# Tuning a minibinder against a DUF4402 domain-containing protein

Target, a DUF4402 domain-containing protein from an Alphaproteobacteria bacterium: MNISMKTVLLGSTTLLAIGAVGHHANAATDGVPIQAIILDPVDITQTRSLNFGSLTESGAGGTATVDNADGISVGGGVTSIGGTIQSGGFTVKGSTGRQIDITTPASVALTDGAAHTMAVNTFRLTAPAGGGGANDTGTAASGASIAASLTASTVAGFRLGGVLNVGAGQVAGTYTGSVTVTANYN

Starting binder, 66 residues in three helices: QTFEEQFKNSGVTDEEAFYKLMMEAFKEQEQVKLKENAGDPEKVAAIRKKYKASRETTEKEYKALQ

Backbone model:
Amino acid sequence: MNISMKTVLLGSTTLLAIGAVGHHANAATDGVPIQAIILDPVDITQTRSLNFGSLTESGAGGTATVDNADGISVGGGVTSIGGTIQSGGFTVKGSTGRQIDITTPASVALTDGAAHTMAVNTFRLTAPAGGGGANDTGTAASGASIAASLTASTVAGFRLGGVLNVGAGQVAGTYTGSVTVTANYN
Amino acid sequence: QTFEEQFKNSGVTDEEAFYKLMMEAFKEQEQVKLKENAGDPEKVAAIRKKYKASRETTEKEYKALQ
Repeated sequence: MNISMKTVLLGSTTLLAIGAVGHHANAATDGVPIQAIILDPVDITQTRSLNFGSLTESGAGGTATVDNADGISVGGGVTSIGGTIQSGGFTVKGSTGRQIDITTPASVALTDGAAHTMAVNTFRLTAPAGGGGANDTGTAASGASIAASLTASTVAGFRLGGVLNVGAGQVAGTYTGSVTVTANYN
Repeated sequence: QTFEEQFKNSGVTDEEAFYKLMMEAFKEQEQVKLKENAGDPEKVAAIRKKYKASRETTEKEYKALQ
């Protein structure tokens, strides 16, 4: 055991000791570790829009679902008639080796601008291979959430799918909107 | 399509939450369209008029259900 002891002789002492042999007073020391960790800011950049393509609706309403492999499935009175069909996509930047949580809101509305809307919900987030798991399917009451690993300072290939709710008698038009995707270190 | 019809088809269970989603969609998409057309005063005026009417219609219909 190495005991690091310093003999402190002095300071200003008014001790009136004549001929005394000096006593070595030892200060006890130990290090208290100090640490700070600085991380790069998390940043998200959109690379792809989530697009449900062109749809028709029979008067009964229904759904269209875009999956993370750019597939579409339709239910009820909805029929897909083509156009651009794709999952949304984004790139995440941050500190390599850190894990992040990525979330969506439960729902967003698309609009034609003329007081007509359709809700998109049941979002699905997917990390690129090796970066984390697929999200849950979510619900209209919840959002999608995944934990993903930053295997590099910039990781591409995150995908966003979801469900479009088409009303019975939905007014024809072009519907647009956006969804806020949030990423935070966990 | 009325507010009520849209709400029923939305998959959202809270009427006030759905109203807020619609109003946020109008606000956000109006700003997107204004930015895209910033150099064209006639289109800017038409965009503002369209979205104003949409917010007013939706608000009137929502209040009628309260």

The site combines target strand residues, including Ala109, Thr111 and Thr117, with loops such as Asp112–His116 and Gly167–Val171. Every residue named here with a number above 100 is the target's, and the others are the binder's.

All structures and outcomes are computed, not measured. Each trial changes the incumbent, the best design so far, and is compared with it.

## Trial 1: S54M

Up, down or flat: how does S54M affect binding?

Prediction: Sharply down. Ser54, in helix 3, hydrogen-bonds to the target backbone at Gly113 and Ala115. Methionine lies against Gly113, Ala114 and Ala115 but makes neither bond, and nearby Lys50 trades its packing on the loop for a hydrogen bond. Nonpolar bulk seems a poor substitute for a small hydroxyl here.

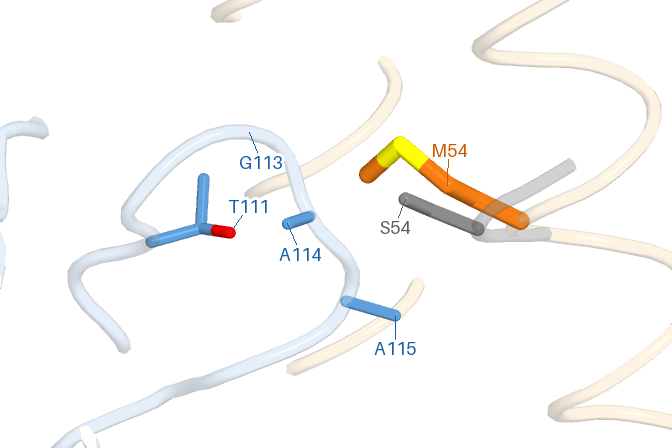
S54M beside target Thr111 and Gly113–Ala115, with the old side chain gray, the new one orange and target residues blue. Throughout, dashed lines are the polar contacts of just the one model drawn; a bond that most other predictions lack is treated as absent in the text.

## Trial 2: L21F

Does L21F strengthen the binder's hold?

Prediction: No, binding gets much weaker. Leu21, in helix 2, rests against target Ser107. With phenylalanine, the binder cannot be placed reliably. The rigid ring may fit less well than leucine.

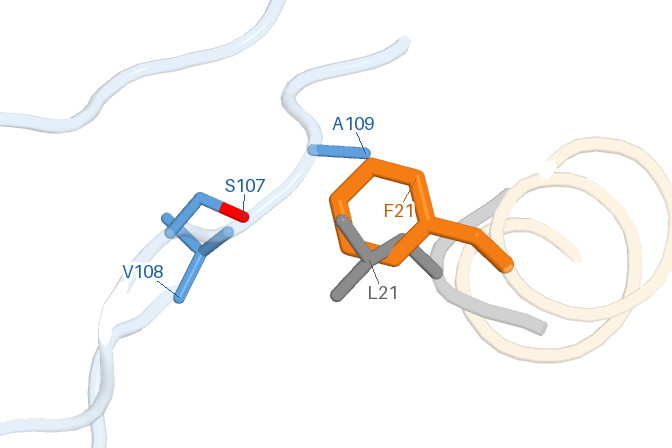
L21F with target Ser107, Val108 and Ala109.

## Trial 3: S54N

Weaker or stronger: the binder with S54N?

Prediction: Weaker. Asparagine keeps the bond to Gly113 but loses the one to Ala115, while Lys50 gains a bond to Gly113 and leaves Ala114. The setback is smaller than with methionine, suggesting that these backbone bonds matter and serine best reaches both.

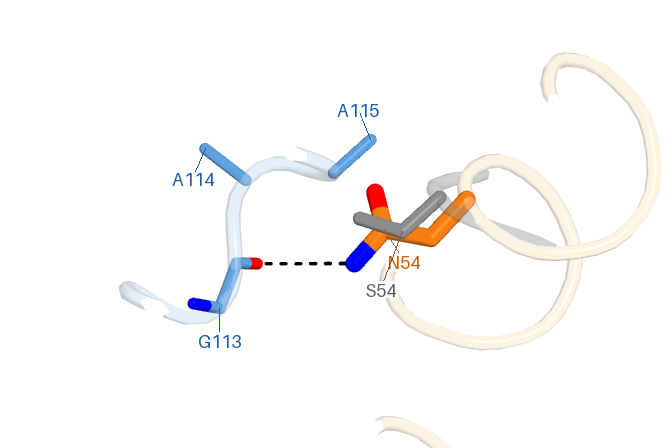
S54N with target Gly113, Ala114 and Ala115.

## Trial 4: Y51T

Is the Y51T variant a stronger binder than the incumbent, or a weaker one?

Prediction: A far weaker one. Tyr51, in helix 3, covers target Gly113, whose lack of a side chain lets a ring approach the backbone. Threonine, probably too short, keeps no lasting contact. A new contact between Ala25 and target Thr111 does not compensate.

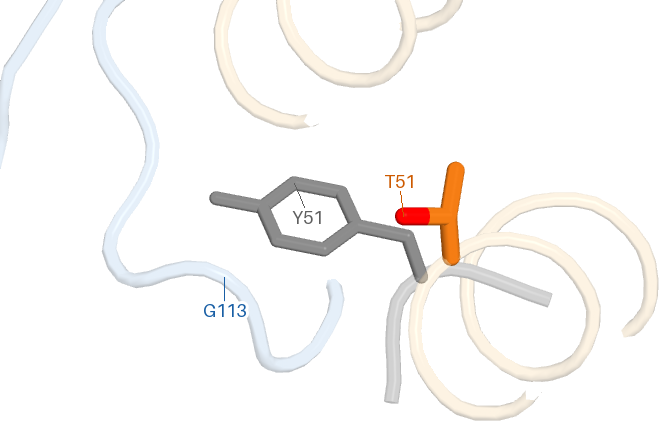
Y51T with target Gly113.

## Trial 5: K33A

Does K33A send binding up, down or nowhere?

Prediction: Far down. Lys33, in helix 2, has no persistent contact with the target, yet the alanine variant yields no dependable binding arrangement. The contacts do not explain this.

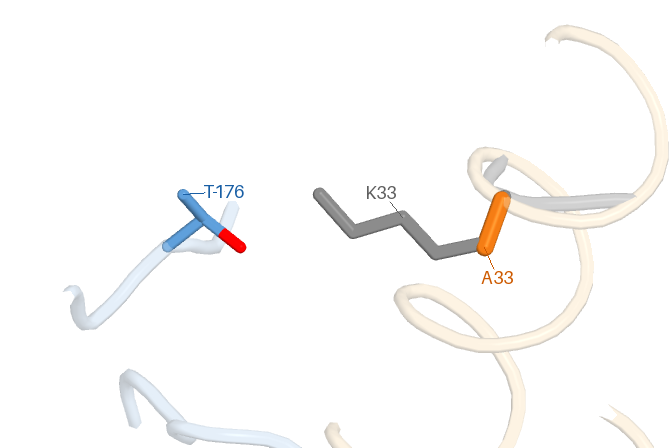
K33A overlaid on the incumbent's pose, with target Thr176.

## Trial 6: F26V

Does F26V tighten the binder's grip?

Prediction: No, it loosens greatly. Phe26, in helix 2, spans target Thr111, Ala115 and Thr117, whose methyl groups offer a nonpolar patch. With valine, the binder's placement is uncertain. Valine is nonpolar too, but probably too small to bridge all three.

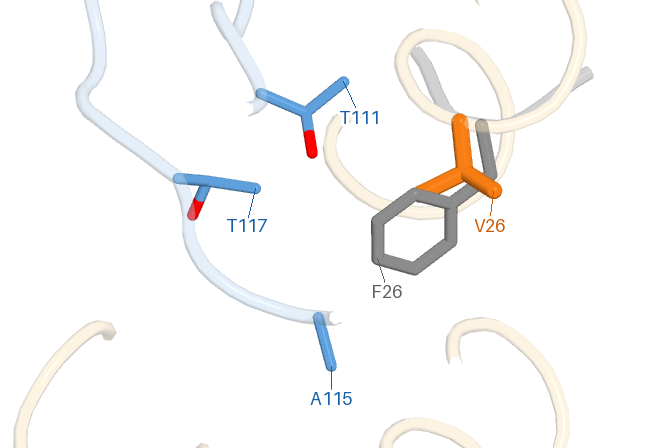
F26V overlaid on the incumbent's pose, with target Thr111, Ala115 and Thr117.

## Trial 7: A25P

Weaker or stronger: the binder carrying A25P?

Prediction: Much weaker. Ala25 sits against target Ala109, and the proline variant has no trustworthy pose. Proline lacks the backbone NH that a helix uses for hydrogen bonding, so it may distort helix 2 where it meets the target.

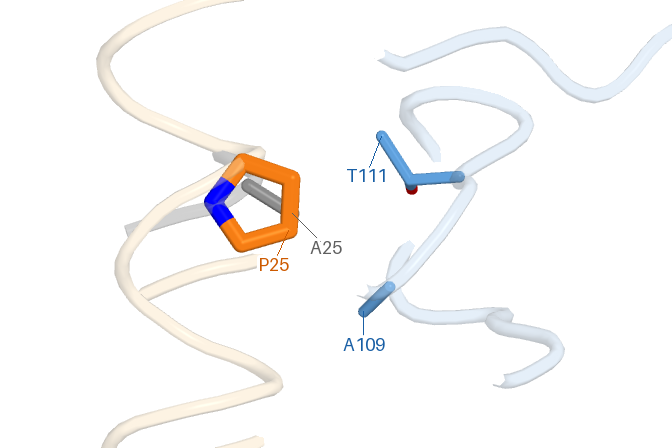
A25P overlaid on the incumbent's pose, with target Ala109 and Thr111.

## Trial 8: F26T

Which better describes the F26T variant: stronger than the incumbent, or weaker?

Prediction: Far weaker. Again the binder's position becomes uncertain. Threonine is about valine's size and more polar, so it too seems unable to replace the ring across target Thr111, Ala115 and Thr117.

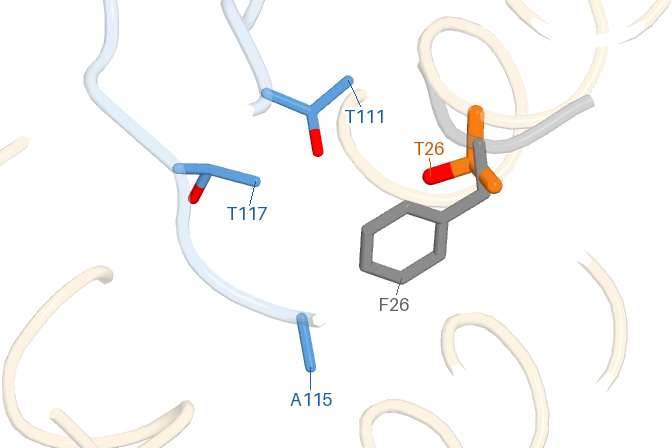
F26T with target Thr111, Ala115 and Thr117.

## Trial 9: Q6F

Up, down or flat: what does Q6F do to binding?

Prediction: Steeply down. Gln6, in helix 1, hydrogen-bonds to the target backbone at Ala115 and Thr117 and to the Thr117 side chain, while leaning on His116. Phenylalanine cannot make those bonds, which may be why no reliable complex emerges.

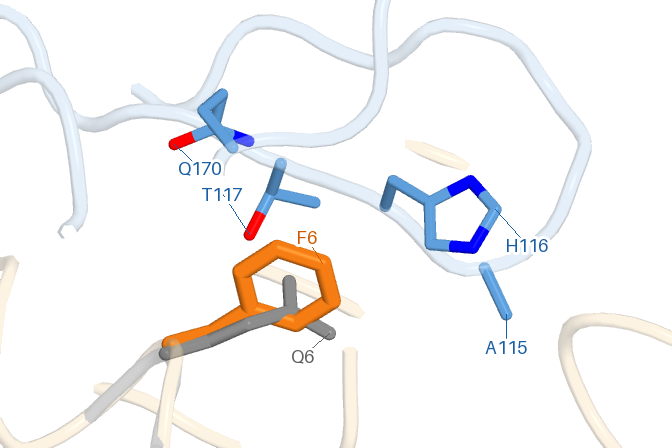
Q6F overlaid on the incumbent's pose, with target Ala115, His116, Thr117 and Gln170.

## Trial 10: V12A

Does V12A strengthen the hold on the target?

Prediction: No, binding weakens greatly. Val12, in a binder loop, only grazes target Ser107, yet alanine leaves the docking in doubt. So light a contact hardly explains this; valine may help support the binder's own fold.

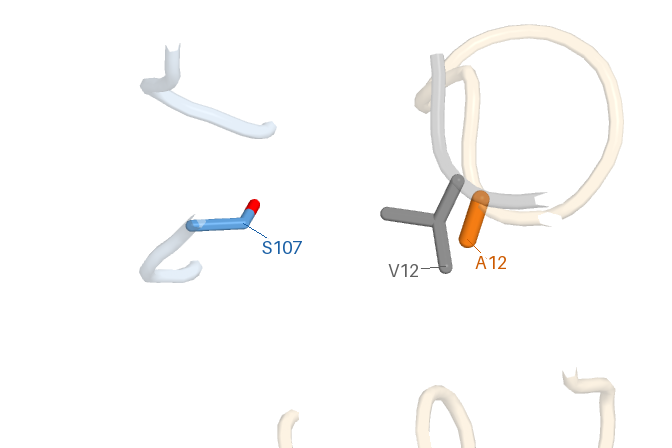
V12A with target Ser107.

## Trial 11: T58V

Weaker or stronger: the binder with T58V?

Prediction: Stronger. Thr58, in helix 3, just brushes target Ala115, whereas valine settles against it. Swapping a hydroxyl for a methyl keeps the branched shape and plausibly gives alanine a better nonpolar partner. T58V is carried forward in the new incumbent.

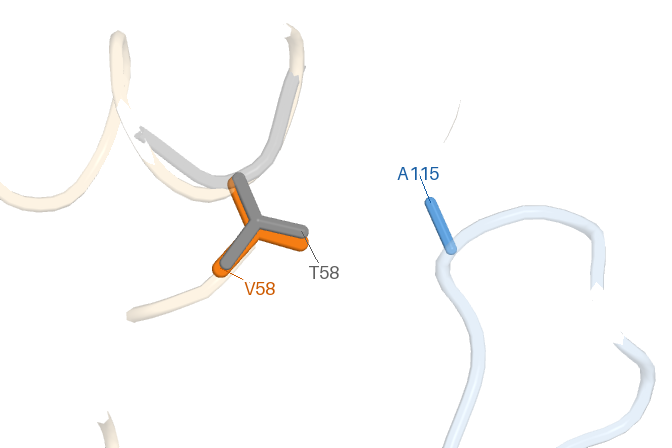
T58V with target Ala115.

## Trial 12: S10T

Is the S10T variant a stronger binder than the incumbent, or a weaker one?

Prediction: A much weaker one. The backbone of Ser10, in helix 1, hydrogen-bonds to target Asn121 and Asn165. Thr10 holds no steady contact, and across the interface Ser54 loses its packing with Ala114, as does Thr57 with Ala115. The added methyl may push the backbone out of position.

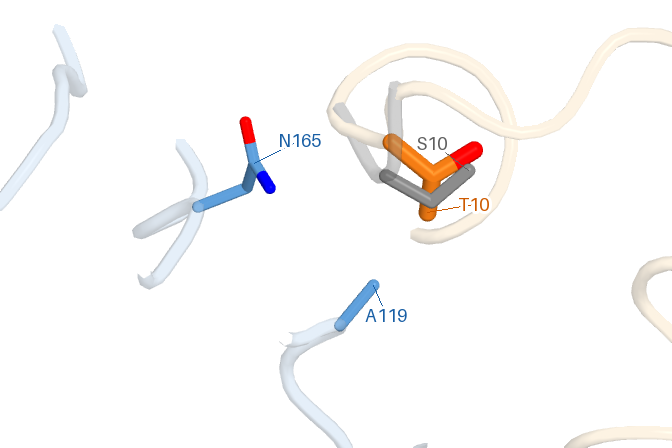
S10T with target Ala119 and Asn165.

## Trial 13: L21F

Up, down or flat: how does L21F affect binding with Val58 present?

Prediction: Sharply down. This time the ring is placed, reaching target Val108, Ala109 and Ala119 besides Ser107, and Asn9 gains a bond to the Ala168 backbone. However, Ser10 loses its bond to Asn165. Both L21F trials suggest that the ring disturbs the fit, so more contact need not mean better predicted binding.

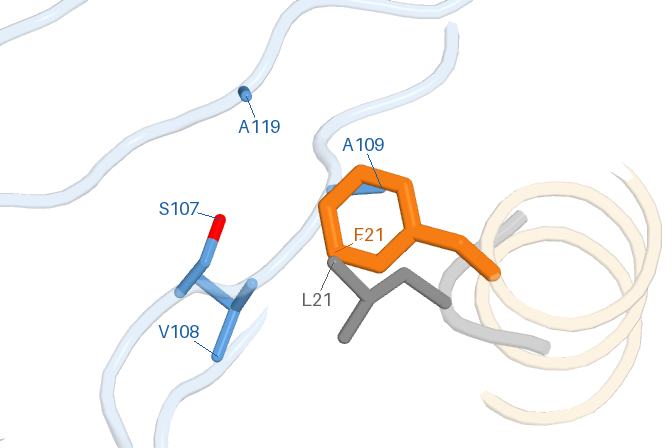
L21F with target Ser107, Val108, Ala109 and Ala119.

## Trial 14: F26R

Does F26R strengthen the binder's grip?

Prediction: No, binding gets far weaker, and no convincing pose is found. Arginine has reach, but brings a charge to the uncharged patch of target Thr111, Ala115 and Thr117. All three replacements point to a need for both size and nonpolar character.

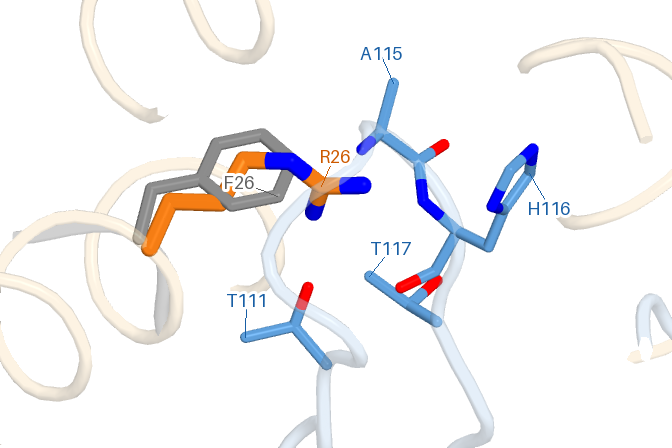
F26R overlaid on the incumbent's pose, with target Thr111, Ala115, His116 and Thr117.

## Trial 15: N9S

Weaker or stronger: the binder carrying N9S?

Prediction: Stronger. Asn9, in helix 1, presses against target Gly167, while serine only skims Gly167 and Asn165. The contacts do not explain the gain, though a smaller side chain might ease crowding. N9S joins T58V in the new incumbent.

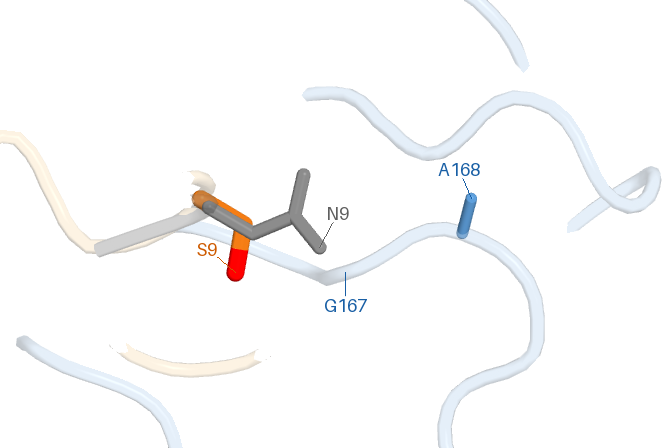
N9S with target Gly167 and Ala168.

## Trial 16: A25W

Which better describes the A25W variant: stronger than the incumbent, or weaker?

Prediction: Far weaker. In the incumbent, Ala25 nestles against target Ala109 and Thr111. With tryptophan, the binder has no dependable placement, probably because the double ring lacks room. Like the proline result, this suggests a snug spot suited to a small, helix-friendly residue.

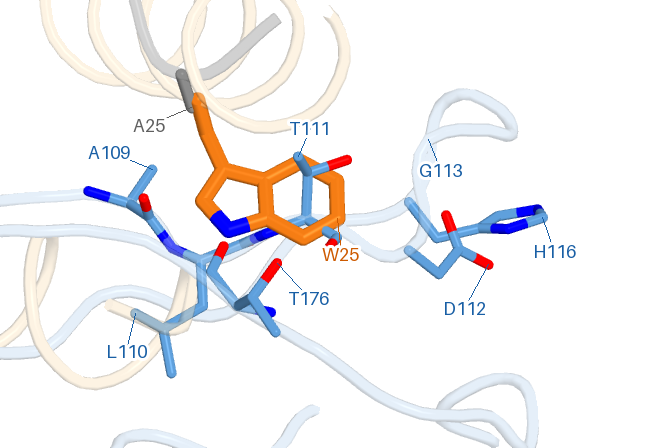
A25W overlaid on the incumbent's pose, with target Ala109–Gly113, His116 and Thr176.

## The resulting design

The best design overall carries T58V and N9S: QTFEEQFKSSGVTDEEAFYKLMMEAFKEQEQVKLKENAGDPEKVAAIRKKYKASRETVEKEYKALQ

It is predicted to bind far better than the starting design, and its interface is modelled with confidence.

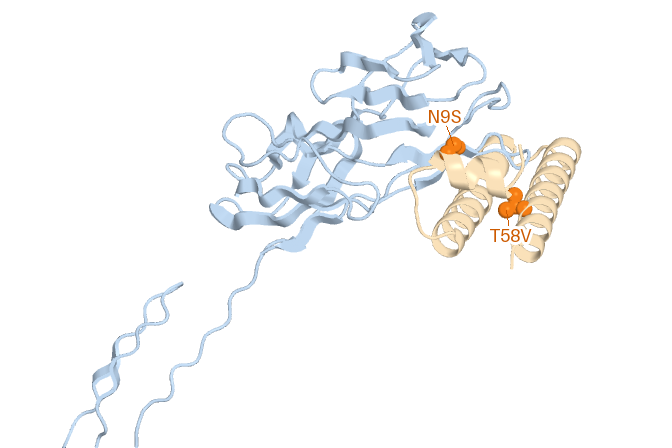
The whole final complex, with the target pale blue, the binder pale orange and the changed side chains as orange spheres.

## What this target wants from a binder

The predictions favor nonpolar side chains sized to the surface: Phe26 across target Thr111, Ala115 and Thr117, Ala25 against Ala109 and Thr111, Leu21 at Ser107, and Val58 on Ala115. They also favor Tyr51's ring over Gly113.

Polar anchors appear just as important. Gln6 and Ser54 supply hydrogen bonds to the target's backbone, and serine at position 10 keeps the binder's backbone bonded to Asn121 and Asn165. At position 9, serine is preferred to asparagine. Gln1, Glu28, Gln29 and Lys50 add further modelled hydrogen bonds, but remain untested.

The predictions argue against added bulk at positions 10, 21, 25 and 54, proline at 25, a short side chain at 26 or 51, arginine at 26, and phenylalanine at 6. They also discourage trimming Val12 or Lys33 to alanine, although neither has much direct contact with the target.